# Shaping a nanobody against TraF

The target is the conjugative transfer signal peptidase TraF from Succinivibrio, possibly a single domain of it. The nanobody's site spans a helical stretch and a nearby loop.

Target sequence: MKTLLLTLLFLFLSATSYYLDIWFNITPSIPQGIYRLSKNENEIKNDSIILFCLNNKYAEIAKARKYISPGKCRKGLSPIGKHVIASYPDKVKINNNGIYINGKLVENTRPLPQDKEGRNLIHSELYKTLKQDEYIVASSKEDSFDSRYYGIIERKDIEGKLKEILVF

Starting nanobody: QVQLVESGGGLVQPGGRLRLSCAASGFTLPPVFMQWYRQSPGTERELVAAILSDGSLIDYGDSVKGRFTISRDNAKTTVYLEMNSLKPEDTATYYCSAIANGYEYWGRGTQVTVSS

The predicted pose of the binder on its target:
Amino acid sequence: MKTLLLTLLFLFLSATSYYLDIWFNITPSIPQGIYRLSKNENEIKNDSIILFCLNNKYAEIAKARKYISPGKCRKGLSPIGKHVIASYPDKVKINNNGIYINGKLVENTRPLPQDKEGRNLIHSELYKTLKQDEYIVASSKEDSFDSRYYGIIERKDIEGKLKEILVF
Amino acid sequence: QVQLVESGGGLVQPGGRLRLSCAASGFTLPPVFMQWYRQSPGTERELVAAILSDGSLIDYGDSVKGRFTISRDNAKTTVYLEMNSLKPEDTATYYCSAIANGYEYWGRGTQVTVSS
């Protein structure tokens, strides 16, 4: 009896601990699966998957048009997971043709002119070398809602890196 | 109560000029994003121009680039559309739109007619 209760308590505490650190992804931007959130990561680099809050001026548009679900970010949006495709010291250009990294156009990053409801999608216009706290995120999907629209993601808005536990 | 009121429409000759205004009222802070759309009978609504609250990003529809200019008066929560070199194909109802507090608002529109 006591051994069973201790086992159940251990499983509950273990599940609670993993729940706090475990992130389930059901969005199309990164592979569906179970991820671990690694907070306070010292190095975020190209190809890292990050969890971040959209807190720049585009957040109000995303909220009004419901591009991102309501959530715990300070602008009232859910955190989103995306691949980092550029970081310091990459040179980035974003225009109506897409995202260029060090002079090379990234495939499938052309911004759509309108959303599914026929409303305009303002894309980012950007040409600079990234600073150490600046990142560009995108996916290979043509309809990804990423840096082609909202531009730079700053380190202060990044919750951490997502590390794969189980990808389906 | 939030209101968007468009004004400045009317009848004008080809090559003429008009200035549309959209006065936003009932907002406690200036809207983050303001836009002009237009719609002719039998067509879908199309973007004319858009501007962010800080003026950092301005967008124009392809058919009006170089002829129309959007601007904002930060003190009055008013957005303007300067229309130059008007063509018959610019004939439409022009609508103002604003995004604030997580909602998108629309005006009732103002008619612009470009005809001889």
């Amino acid at each position: 009896m006591k051994t069973l209760l201790l086992t159940l308590l251990f499983l509950f505490l273990s599940a609670t601990s993993y729940y706090l650190d475990i992130w389930f992804n059901i969005t199309p931007s990164i592979p569906q699966g179970i991820y671990r959130l690694s907070k306070n990561e010292n190095e975020i680099k190209n190809d890292s998957i990050i969890l971040f809050c959209l807190n720049n001026k585009y957040a109000e548009i995303a909220k009004a048009r419901k591009y991102i679900s309501p959530g715990k970010c300070r602008k009232g949006l859910s955190p989103i997971g995306k691949h980092v495709i550029a970081s310091y010291p990459d040179k980035v250009k974003i225009n109506n043709n897409g995202i260029y990294i060090n002079g090379k156009l990234v495939e499938n990053t052309r911004p759509l002119p309108q959303d599914k409801e026929g409303r305009n999608l303002i894309h980012s216009e950007l040409y600079k070398t990234l600073k150490q706290d600046e990142y560009i995120v995108a996916s290979s999907k043509e309809d990804s809602f990423d840096s082609r629209y909202y531009g730079i993601i700053e380190r202060k808005d990044i919750e951490g890196k997502l590390k794969e536990i189980l990808v389906f | 109560q939030v209101q968007l009121v468009e004004s400045g429409g009317g009848l004008v000759q080809p090559g003429g000029r008009l200035r549309l205004s959209c006065a936003a009222s009932g907002f406690t802070l200036p809207p983050v994003f303001m836009q002009w759309y237009r719609q002719s009978p039998g067509t879908e609504r199309e973007l004319v121009a858009a501007i962010l609250s800080d003026g950092s990003l301005i967008d124009y529809g392809d058919s009006v680039k170089g002829r129309f200019t959007i601007s904002r008066d930060n003190a009055k929560t008013t957005v303007y559309l300067e229309m130059n070199s008007l063509k018959p194909e610019d004939t439409a109802t022009y609508y103002c739109s604003a995004i604030a507090n997580g909602y998108e608002y629309w005006g009732r529109g103002t008619q612009v007619t470009v005809s001889s």

Numbering runs sequentially along each chain, without an antibody scheme. The site's helical part lies between target K57 and R65, and its loop runs from G118 to I122. All structures and effects on binding are computed by a model, not measured. Each design is compared with the parent sequence, the best one up to that point.

## The CDRs around target I61 and I122

Q: How do A50L and D59H, both in CDR2, fare?

A: The design scores below the parent sequence. Binder A50 grazes target N120 and I122, and D59 rests against I122. The variant cannot be placed reliably, so crowding by leucine is only a possibility.

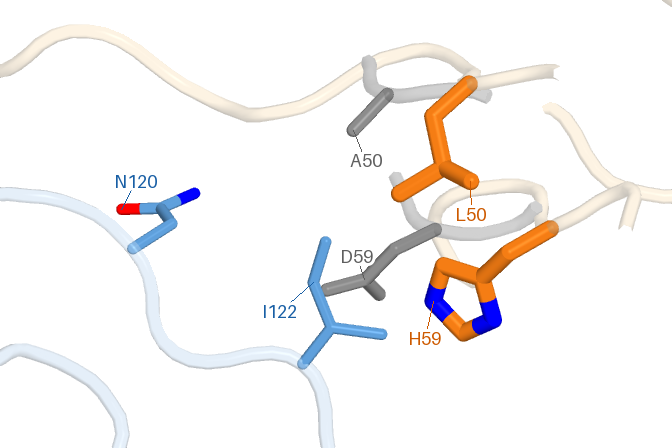
A50L and D59H beside target N120 and I122, with old side chains gray, new ones orange and target residues blue. These views use one predicted model apiece and draw its polar contacts as dashes; the text follows the consensus of the predictions, so the two can differ.

Q: What comes of S56T in CDR2 with I99L in CDR3?

A: This pair scores below the parent sequence. Binder S56 has no steady contact, whereas I99 lies against target E60, I61 and A64. Leucine's different branching may suit that helix less well, but there is no dependable pose to check.

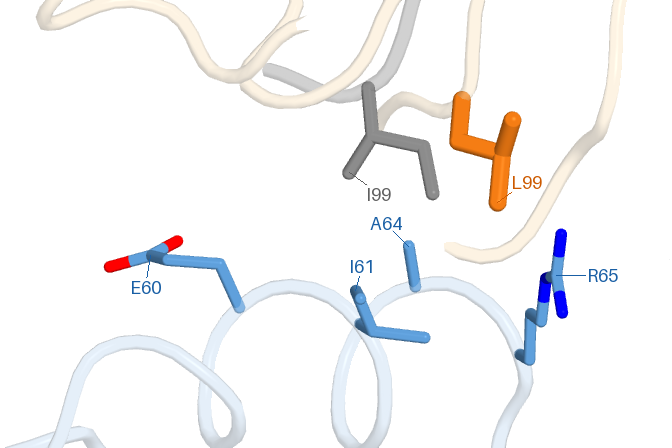
I99L with target E60, I61, A64 and R65.

Q: What about F33K in CDR1 with L52T in CDR2?

A: The result is a score below the parent sequence. Binder F33 covers target I61 and I122, while L52 skims K57 and I61. The new pose is uncertain, but charged and polar replacements plausibly match this hydrophobic surface poorly.

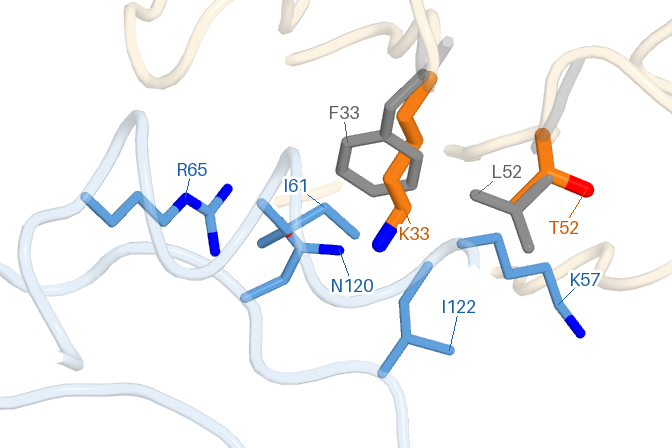
F33K and L52T, laid onto the earlier pose, with target K57, I61, R65, N120 and I122.

Q: What does F33L do alone?

A: It scores above the parent sequence and is carried forward. Leucine keeps the contacts with target I61 and I122, and binder L57 gains one with target H123. A smaller hydrophobic side chain may let the surfaces settle differently.

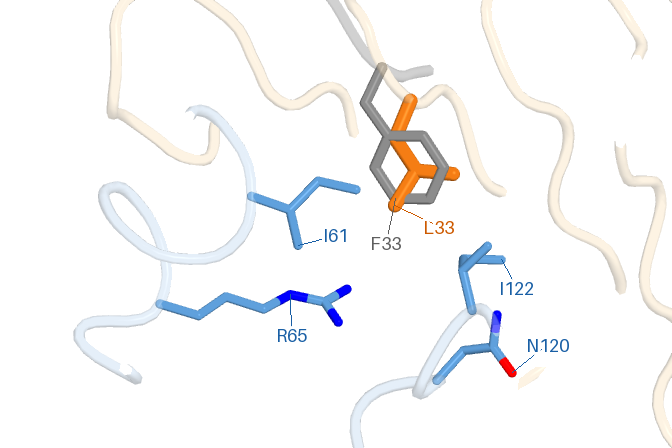
F33L with target I61, R65, N120 and I122.

Q: How does L33I fare alongside D54N in CDR2?

A: Together they score far below the parent sequence, with no reliable pose. Binder L33 contacts target I61 and I122, and D54 forms a salt bridge with target K57. Neutral asparagine cannot keep that charge pairing, and isoleucine branches closer to the backbone; either could matter.

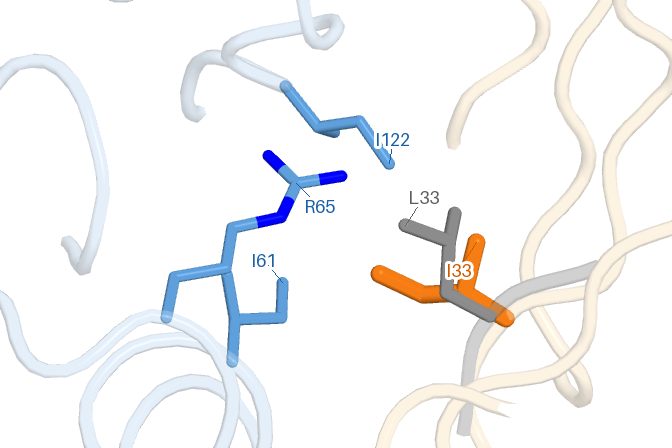
L33I with target I61, R65 and I122.

Q: What follows from L33D with G102S in CDR3?

A: This design scores far below the parent sequence, and its placement is uncertain. Aspartate would put a charge where binder L33 meets target I61 and I122. Serine might also disturb the backbone hydrogen bond from binder G102 to target E60.

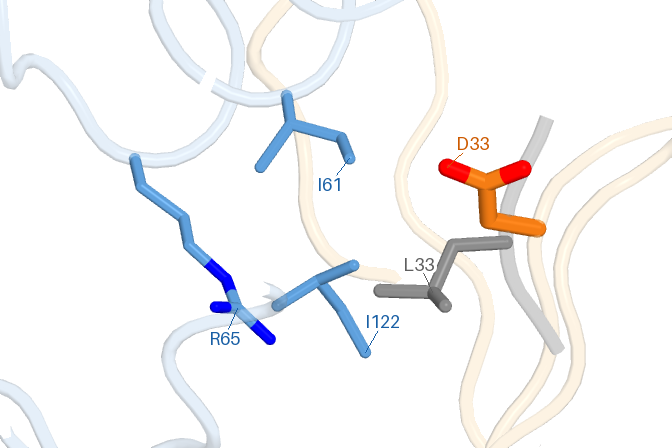
L33D, laid onto the earlier pose, with target I61, R65 and I122.

Q: What happens when CDR2 takes L52F and L57G?

A: The pair scores above the parent sequence, and both mutations are kept. Binder L52 contacts only target I122, whereas the broader F52 also reaches K57, Y58 and I61. Glycine gives up most of binder L57's contact with target I122, H123 and E125.

Elsewhere, binder D59 meets target I122 and binder I99 meets target E60, while binder L33 loses target I122 and E104 loses its salt bridge to target R65. The ring's reach may outweigh these losses, though the mutations' effects are not separated.

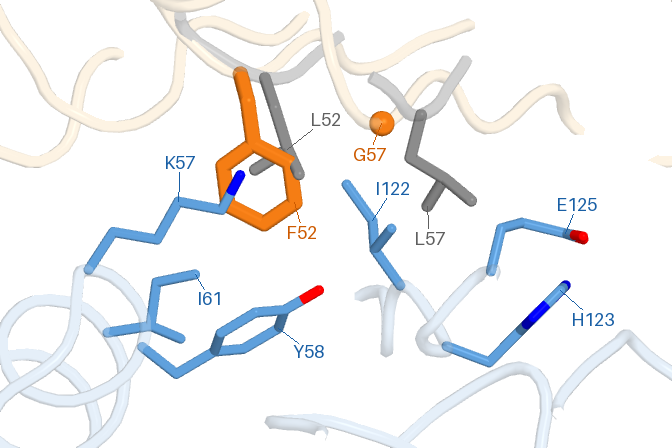
L52F and L57G with target K57, Y58, I61, I122, H123 and E125.

Q: How do L33Y, I58T and Y103K, one in each CDR, fare?

A: They score above the parent sequence, and all are carried forward. Binder L33 contacts only target I61; Y33 adds I122 and hydrogen bonds to N120 and the I122 backbone. Binder A50 gains contact with target I122, and D59 gains a hydrogen bond to target N120 as Y37 loses one.

Binder T58 newly grazes target I122, and K103, like Y103, only brushes target A64. Tyrosine's combination of ring and hydroxyl appears to suit this partly polar spot, but its contribution is not isolated.

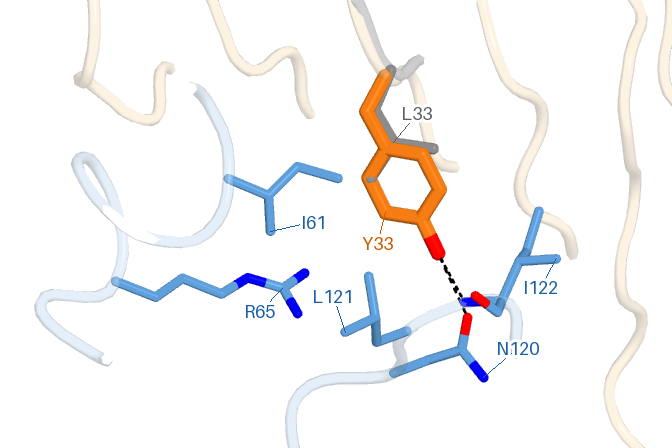
L33Y with target I61, R65, N120, L121 and I122.

## Target K57, E60 and the surrounding surface

Q: What is the effect of L29S in CDR1 with N101S in CDR3?

A: Scoring above the parent sequence, this design takes its place. Binder position 29 has no steady contact before or after, and position 101 keeps its backbone hydrogen bond to target E60. These contacts do not explain the gain.

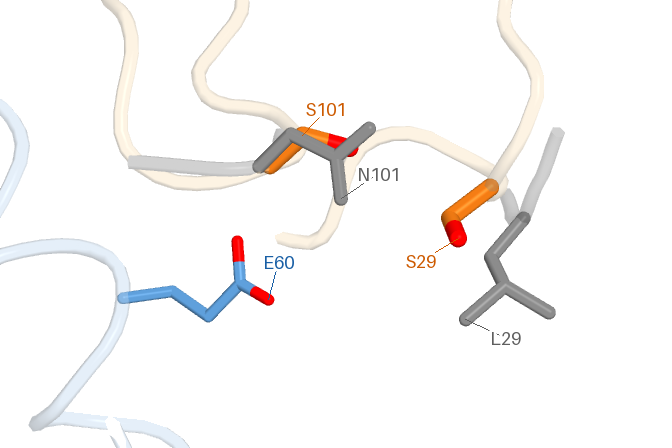
N101S and L29S with target E60.

Q: What do Y33D, D54Y and G57D do together?

A: They score far below the parent sequence and yield no trustworthy pose. The mutations remove the binder ring spanning target I61 and N120 to I122, along with the acid paired with target K57. They also add charge where binder G57 grazes target I122. Any of these could contribute.

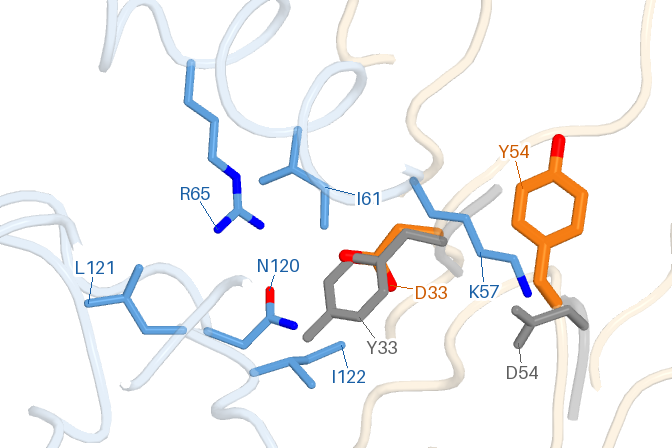
Y33D and D54Y with target K57, I61, R65, N120, L121 and I122.

Q: How does F52G fare alone?

A: It scores far below the parent sequence. Glycine has nothing to replace the ring lying across target K57, Y58, I61 and I122, and no convincing pose emerges. This single mutation suggests that binder F52 anchors the predicted interface.

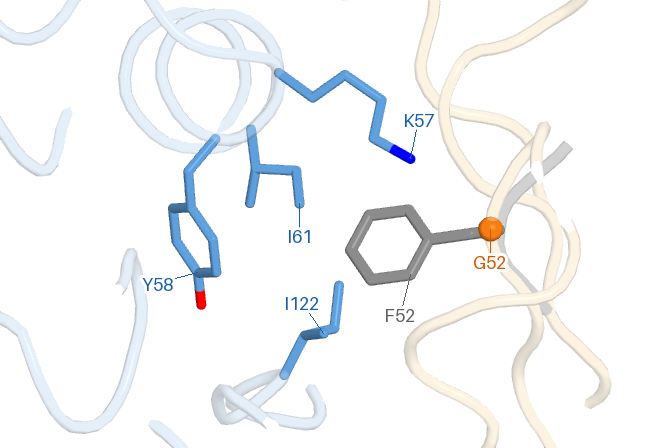
F52G with target K57, Y58, I61 and I122.

Q: What about G57M in CDR2 with A100K in CDR3?

A: The score falls far below that of the parent sequence. Binder M57 presses on target I122, which glycine only grazes, while K100, like alanine, hardly reaches target E60. Binder A50 loses target I122, and Y33 loses target L121 and its hydrogen bond to the I122 backbone. Methionine may displace its neighbours from the loop.

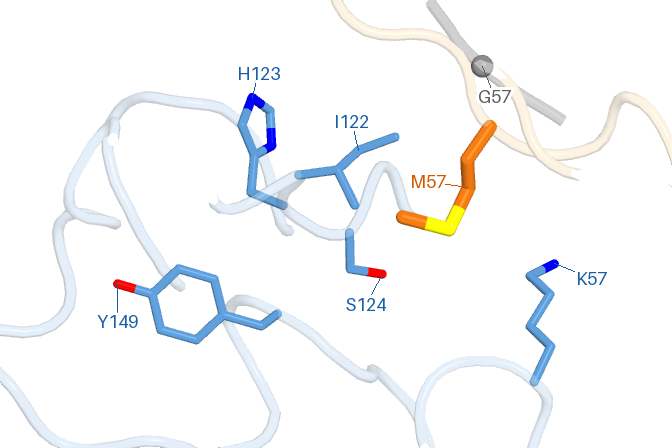
G57M with target K57, I122, H123, S124 and Y149.

Q: What comes of P30R and M34V in CDR1 with A100S?

A: The design scores about level with the parent sequence, which stays. Binder positions 30 and 34 make no steady contact in either version, and position 100 still only brushes target E60.

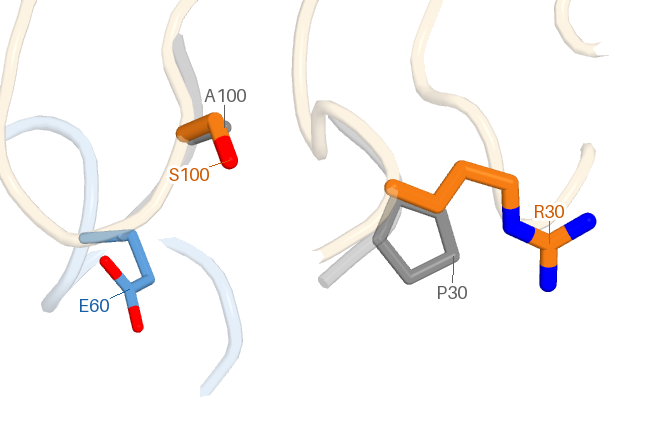
A100S and P30R with target E60.

Q: How do F52Y and G102L fare?

A: This combination scores far below the parent sequence. Binder Y52 keeps target K57, I61 and I122 but loses Y58. Binder L102 lies against target E60 and K63, without glycine's backbone hydrogen bonds to E60 and A64. Binder Y33 and D59 also lose hydrogen bonds to the target loop. Leucine may hold CDR3's backbone off the helix, though the added hydroxyl could matter too.

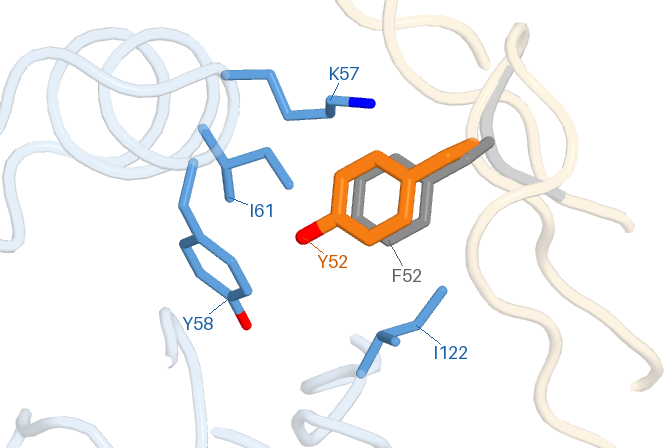
F52Y with target K57, Y58, I61 and I122.

## Target N120 and the nearby arginines

Q: What happens with A50L and D59N?

A: The pair scores far below the parent sequence. Binder L50 still contacts target I122, but N59 loses aspartate's contact with I122 and hydrogen bond to N120. Binder Y33 loses target L121 and its hydrogen bonds to the loop. Crowding would fit both A50L designs, but both also replace D59.

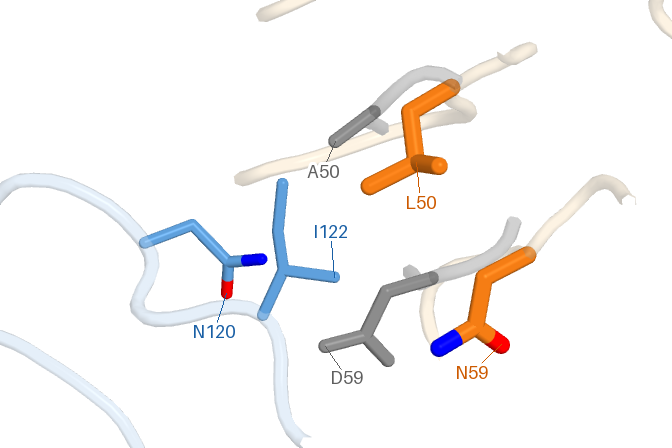
A50L and D59N with target N120 and I122.

Q: What does E104Y in CDR3 do?

A: It scores below the parent sequence, where binder E104 now forms salt bridges with target R65 and R119. Tyrosine instead lies against target A64 and R65 and hydrogen bonds to R65. Binder Q35 loses its bond to R65, and Y33 loses target L121 and the I122 backbone bond. A negative charge appears to suit these arginines better than a ring.

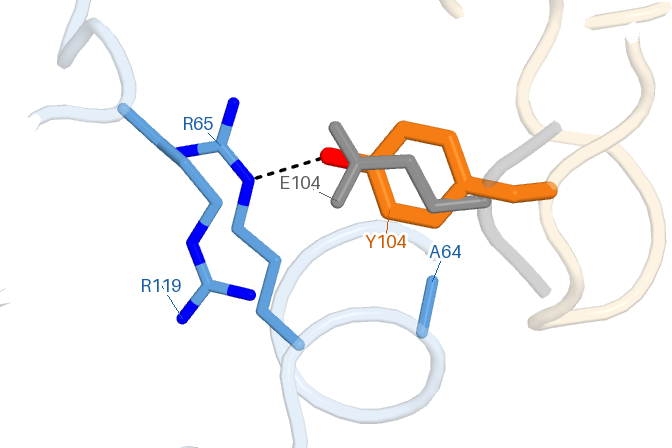
E104Y with target A64, R65 and R119.

## The whole interface

The best design carries L29S, F33Y, L52F, L57G, I58T, N101S and Y103K. It scores far above the start, with a confidently predicted interface.

Final sequence: QVQLVESGGGLVQPGGRLRLSCAASGFTSPPVYMQWYRQSPGTERELVAAIFSDGSGTDYGDSVKGRFTISRDNAKTTVYLEMNSLKPEDTATYYCSAIASGKEYWGRGTQVTVSS

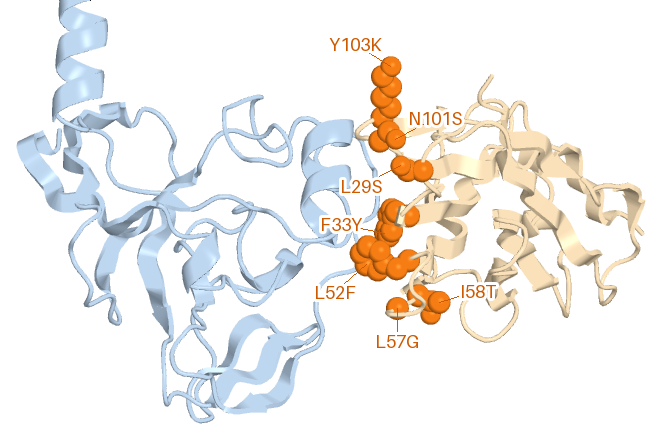
The final complex, with the target pale blue, the binder pale orange and side chains that differ from the start as orange spheres.

The predictions favor aromatic side chains over target I61 and I122: binder F52 for broad contact, and Y33 for contact plus hydrogen bonds to the loop. Around them, they favor acids, with binder D54 facing target K57, D59 facing N120, and E104 facing R65 and R119. Hydrophobic binder I99 and the backbone of S101 and G102 hold the helix.

They disfavor removing the ring at binder position 52 or swapping the acid at 104 for tyrosine. Charge at binder position 33, bulk at 50, 57 or 102, and loss of the acids at 54 or 59 also look unfavorable, although that evidence comes from combined mutations.